Student: The target is EIF-4F 25 kDa subunit, from Heteroscleromorpha: MASKEPDKPSTSESEKSQAPLIASVPAVTPERHPLQNKWVLWYLKNDKQKEWKDNLRKIICIDTVEDFWSVYNHIKPPSQISSGCDYMLFKEGIEPMWEDKTNKDGGRWLLNIDKRDRKDGVLDNVWMETLMCLIGEIFDDSSDDICGAVAQNRTKGDKISIWTRVAKNKDHVHRIGYVIKFFY

The starting minibinder is: MLTKAEKRKKRLRFILYLWRASQGLPPPDDDLSDDEAVEELERRMEERRRGINVNIRWRGWDEDDDDDDR

In silico complex, binder last:
Amino acid sequence: MASKEPDKPSTSESEKSQAPLIASVPAVTPERHPLQNKWVLWYLKNDKQKEWKDNLRKIICIDTVEDFWSVYNHIKPPSQISSGCDYMLFKEGIEPMWEDKTNKDGGRWLLNIDKRDRKDGVLDNVWMETLMCLIGEIFDDSSDDICGAVAQNRTKGDKISIWTRVAKNKDHVHRIGYVIKFFY
Amino acid sequence: MLTKAEKRKKRLRFILYLWRASQGLPPPDDDLSDDEAVEELERRMEERRRGINVNIRWRGWDEDDDDDDR
Repeated sequence: MASKEPDKPSTSESEKSQAPLIASVPAVTPERHPLQNKWVLWYLKNDKQKEWKDNLRKIICIDTVEDFWSVYNHIKPPSQISSGCDYMLFKEGIEPMWEDKTNKDGGRWLLNIDKRDRKDGVLDNVWMETLMCLIGEIFDDSSDDICGAVAQNRTKGDKISIWTRVAKNKDHVHRIGYVIKFFY
Repeated sequence: MLTKAEKRKKRLRFILYLWRASQGLPPPDDDLSDDEAVEELERRMEERRRGINVNIRWRGWDEDDDDDDR
């Protein structure tokens, strides 16, 4: 009999009397801050007995700052996933493969991390900065050309790439590269 | 209406907000100016770049590759 209402209701922590005991609860919840785009986080497994597409898994869609940090803080950083695996963050509606309609005429800015730097957390730091650049929309007039980014855990040297949709638009490609070189 | 330069400063200020959160630091104070926020972000990025070797290259999908990555 003691289910005193754990709570959905009344005695929650004991209550203690008090209407409006819960008037303050919503005030403790932080305001949500929408991102300019919706993004989808994907994971690529390294099961060599499967076709590439069968290794690809959609994890979750992210459209607020709070959702971004909630997800980021609950998954392994890319240095701690199995070698041969990837994390990928792409705008909603763009699949993380070069065959996708939005990606196919594009390319990538590829950041090769020297394997001597794998021990110092460089992959994780560069990936975090890449994610913030994407969700923060730092590419100005070229932001519509951004498709997503990929972190690749590789023993030969980790890679991060930022995928863009129009390789022939050299002005946008070079402006994106300029911004990338500012952060890295 | 904001100019391009002002919009860029606001985006960099937002990036600083995200970066501080990633480090467990409080968000920038409301009275920190946009110029000061940009200067802080630039300083933090410069400190991070020291000693790190990242080779940055462009590659279109129609170039090579027999690479095992996709």

The structures are computed rather than measured, as is every verdict on whether a change strengthens, weakens or maintains binding.

The first step is N53T in the binder. What happens?

Tutor: It is predicted to be tolerated, with no real change, so the parent sequence stays. Either side chain in this binder loop only grazes target N112, D114 and D117, leaving little to gain or lose.

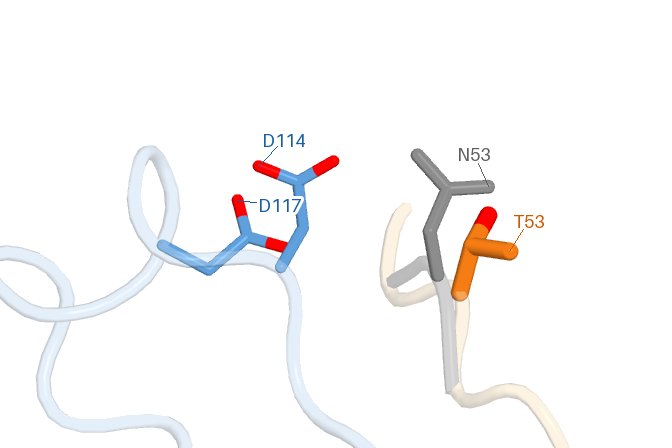
N53T near target D114 and D117, with the old side chain gray, the new one orange and target residues blue. Dashes in these pictures mark polar contacts in a single prediction; the text counts only contacts that most of the models share.

Student: What about R49H/N55Q/W58Y?

Tutor: This is predicted to improve binding and becomes the parent sequence. In the binder's second helix, H49 adds a hydrogen bond to target E129 and bonds to the backbone of F183 instead of F182. On the binder's strand, Q55 keeps the backbone pairing with target N112. Y58 fills tryptophan's place against target W109, A167 and V173, adding hydrogen bonds to T164 and the G107 backbone. The new bonds may help, but no single replacement can take the credit.

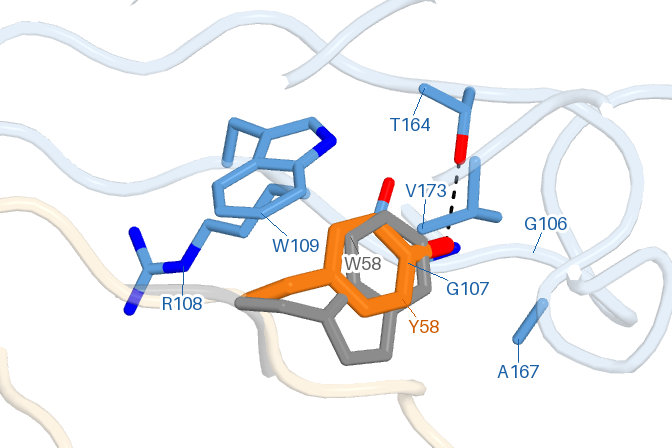
W58Y among target G107, R108, W109, T164, A167 and V173.

Student: And R8Q, in the first helix?

Tutor: The predicted effect is positive, and Q8 is carried forward. Glutamine gives up the salt bridge to target D140, but keeps the hydrogen bond to the I138 backbone and settles against that residue. Binder R11 also moves against D140, so perhaps one arginine there is enough.

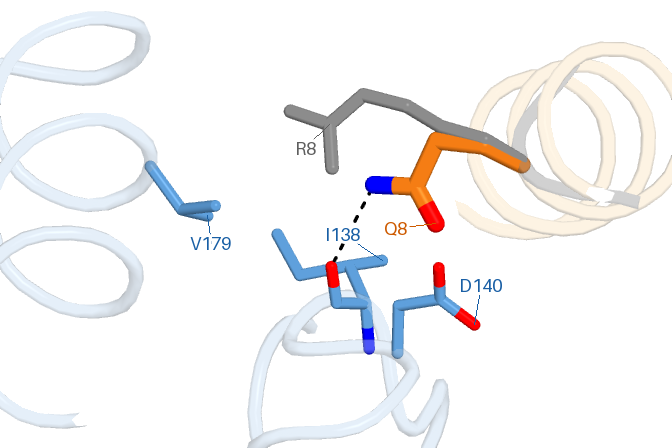
R8Q beside target I138 and D140.

Student: How does L41F/R57S fare?

Tutor: It is disfavored by the calculation and is dropped. In the second helix, leucine touches target F182 and F183, whereas phenylalanine reaches only F183. S57 keeps the backbone bond to target L110, though serine generally suits strands less well. Either replacement could be responsible.

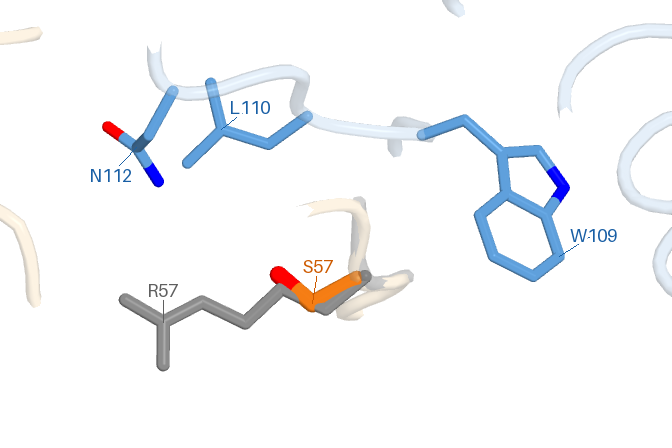
R57S near target W109, L110 and N112.

Student: Next is F14Y/I52Y/R59W.

Tutor: That is predicted to be very damaging, so the parent sequence stands. In the first helix, Y14 leaves target V65 and G136 for H33, and binder R11 and I15 lose contacts too. Loop residue Y52 adds target V126 and strand residue W59 adds L110, without compensating. A hydroxyl may suit the nonpolar site at 14 poorly, but that replacement is not isolated.

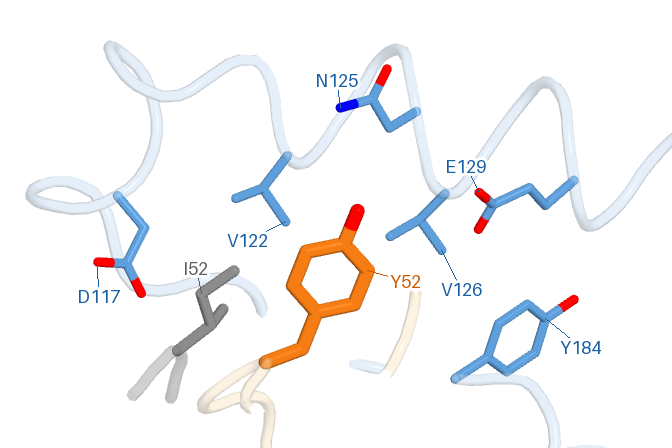
I52Y near target V122 and V126.

Student: What does Q8L do?

Tutor: It is predicted to impair binding and is set aside. Leucine still touches target I138 but cannot hydrogen-bond to its backbone as glutamine and arginine do, which suggests that a polar tip matters here.

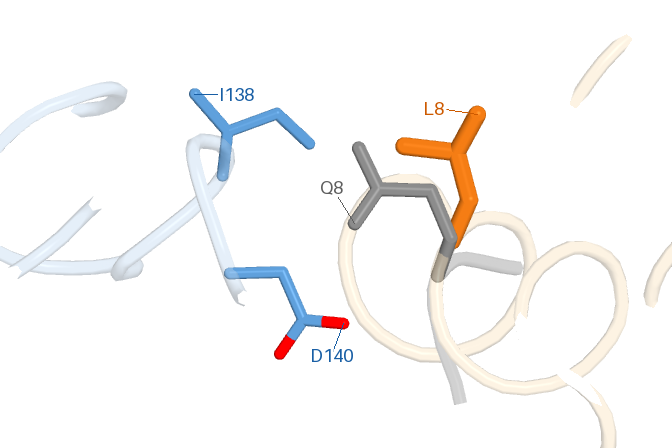
Q8L beside target I138 and D140.

Student: And I15L, further along that helix?

Tutor: The predicted effect is negative, so I15 stays. Leucine retains target M132 and F183 and even adds I138, so the contacts do not explain the result. Isoleucine's branching may simply fit better.

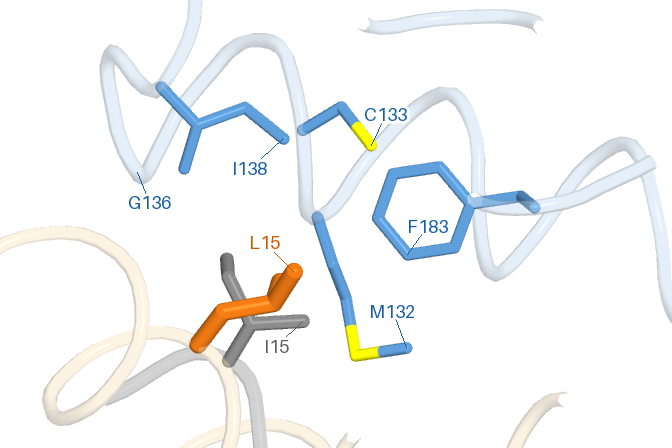
I15L among target M132, I138 and F183.

Student: What comes of R11Q/Q55N/Y58W?

Tutor: The calculation strongly disfavors it, and it is discarded. In the first helix, Q11 trades the salt bridge with target D140 for a hydrogen bond to the E137 backbone. N55 still pairs with target N112, while W58 lacks tyrosine's bonds to target T164 and G107. The losses at 11 and 58 are both plausible causes.

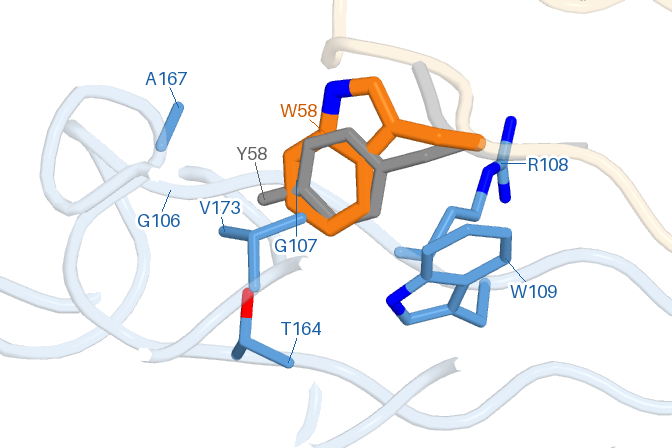
Y58W among target G107, W109, T164, A167 and V173.

Student: How about E42R/Y58D/D66S?

Tutor: It is predicted to impair binding severely and goes no further. R42, in the second helix, still touches target F182, but S66 in the tail loses a salt bridge to target K159. Of tyrosine's target partners, D58 retains only W109. Putting a short, charged group in that largely nonpolar pocket is a likely cost, though the other replacements may contribute.

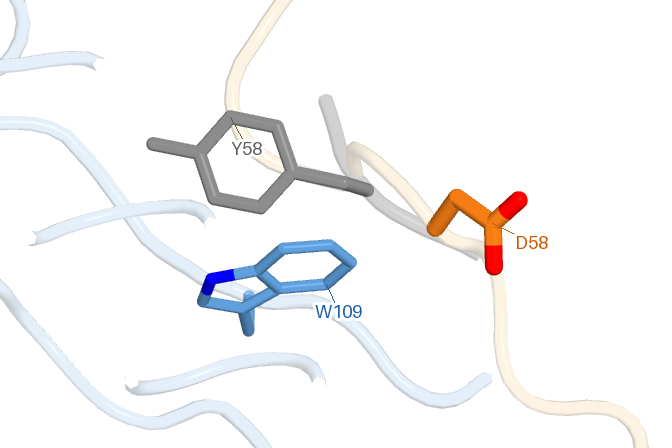
Y58D beside target W109, with the old binder laid onto the new pose.

Student: What about R11E alone?

Tutor: The predicted effect is strongly negative, so R11 remains. The salt bridge with target D140 gives way to two neighboring negative charges, which presumably repel. Binder K4 also loses its salt bridge to target D141.

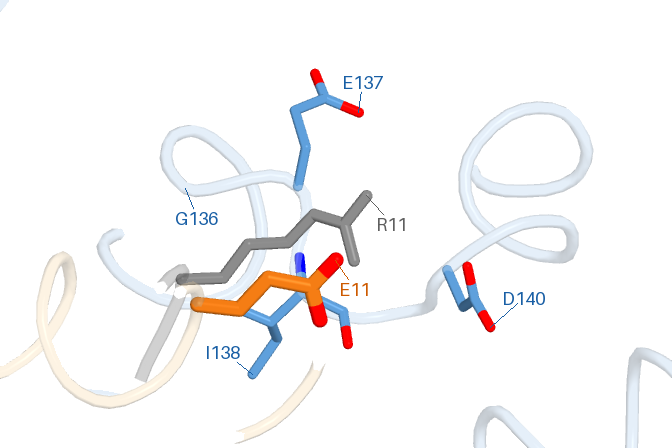
R11E near target E137, I138 and D140.

Student: And R11F?

Tutor: This is predicted to be highly damaging and is not kept. Phenylalanine lies against target I138 and D140 as arginine does, but forms no salt bridge, and binder Q8 loses its hydrogen bond. Avoiding repulsion is apparently not enough: the position seems to need positive charge.

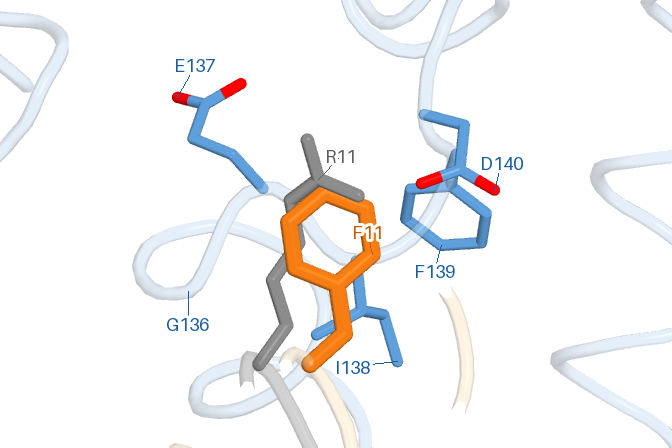
R11F near target I138 and D140.

Student: What does M45L/V54I give?

Tutor: The pair is predicted to be advantageous and enters the parent sequence. L45, in the second helix, meets target E129 and F183 as methionine does, and strand residue I54 meets target L111 as valine does. Unchanged partners leave the gain unexplained, although a less flexible leucine or a larger isoleucine could fit more snugly.

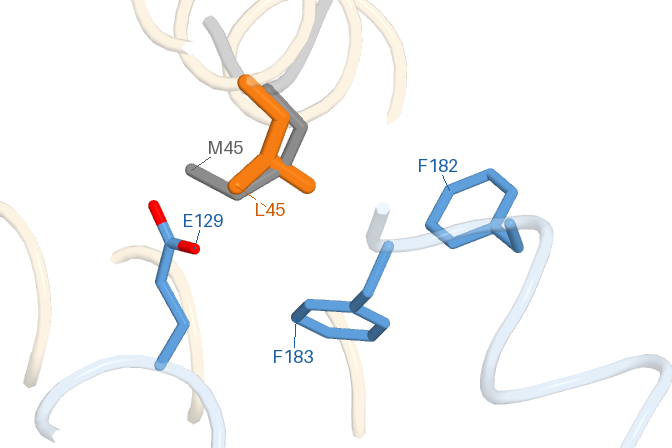
M45L near target E129, F182 and F183.

Student: Then R57K/G60L/D67F?

Tutor: The predicted effect is neutral, and the parent sequence is retained. K57 preserves the backbone bond to target L110. At the strand's end, L60 only brushes target G106 and A167, much like glycine. F67 gives the tail a contact with target W98, with no net benefit from the set.

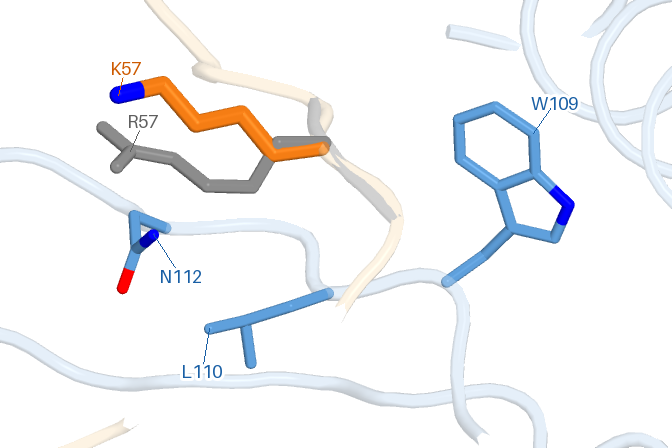
R57K near target W109, L110 and N112.

Student: What about just G60L/D67F?

Tutor: It is predicted to be tolerated without a gain, so it is not adopted. L60 remains peripheral, and F67, like the aspartate, has no lasting target partner here. Its contact with target W98 appears dispensable.

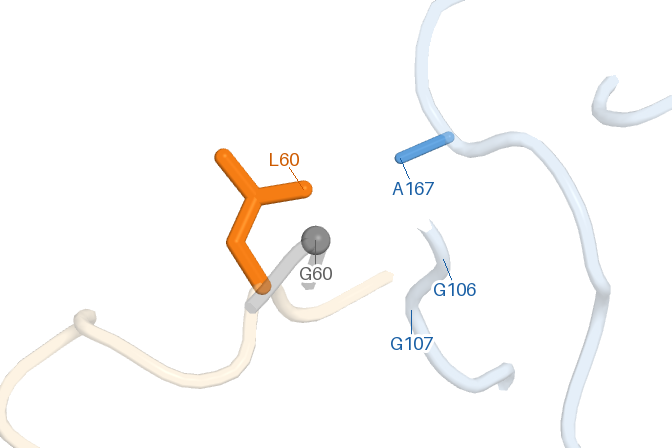
G60L near target G106, G107 and A167.

Student: How does L12D/L41F/W61S turn out?

Tutor: The calculation disfavors it heavily, and the parent sequence stays. In the first helix, D12 loses leucine's hold on target I138, F182 and F183, while F41 keeps F183. Just past the strand, S61 still hydrogen-bonds to the target backbone and touches W98, but loses tryptophan's contacts with G107, R108 and W163. Lost nonpolar burial at 12 and 61 probably matters, in unknown shares.

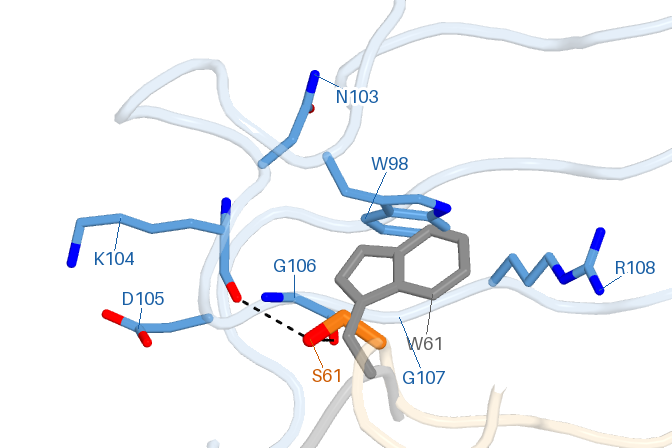
W61S near target W98, K104, G106 and R108.

Student: And R57K/D67F?

Tutor: It is predicted to leave binding about the same and is not carried forward. K57 keeps its backbone bond and also rests against target L110, while F67 reaches target W98 and W163. Added contacts evidently need not improve the prediction.

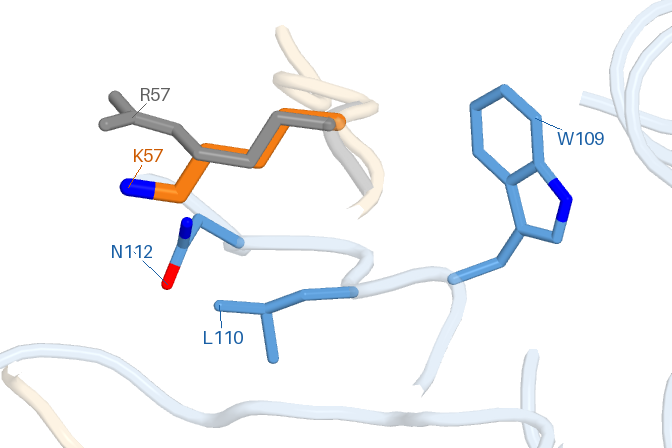
R57K beside target W109, L110 and N112.

Student: Which design is best overall?

Tutor: The one carrying R8Q/M45L/R49H/V54I/N55Q/W58Y, which is predicted to bind far better than the start, with a confidently modelled interface: MLTKAEKQKKRLRFILYLWRASQGLPPPDDDLSDDEAVEELERRLEERHRGINIQIRYRGWDEDDDDDDR

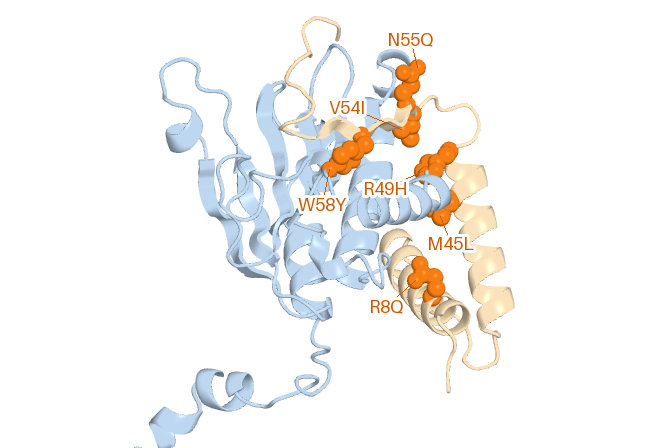
The final complex, with the target pale blue, the binder pale orange and side chains that differ from the start as orange spheres.

Student: So what does this target want from a binder?

Tutor: In the first helix, the predictions favor arginine at 11 facing target D140, glutamine at 8 bonding to the target's I138 backbone, and isoleucine over leucine at 15. Binder L12, F14, L18 and W19 cover a nonpolar target surface including V65, W69, M132, I138 and F183, though none is varied alone.

Elsewhere the preferences come from combined replacements. The favored second helix brings L41, L45 and H49 to target F183, with H49 also bonding to E129. The strand pairs its backbone at 55, 57 and 59 with target N112, L110 and R108, and places nonpolar I54 and I56 against target L111 and W109. An aromatic ring with a hydrogen-bonding tip appears to suit 58, and a large aromatic 61. Positions 53, 60 and 67 tolerate the replacements tried, as does 57 with lysine.

The predictions argue against losing the positive charge at 11 or the polar tip at 8 and, less certainly, against aspartate at 12 or 58 and a small side chain at 61.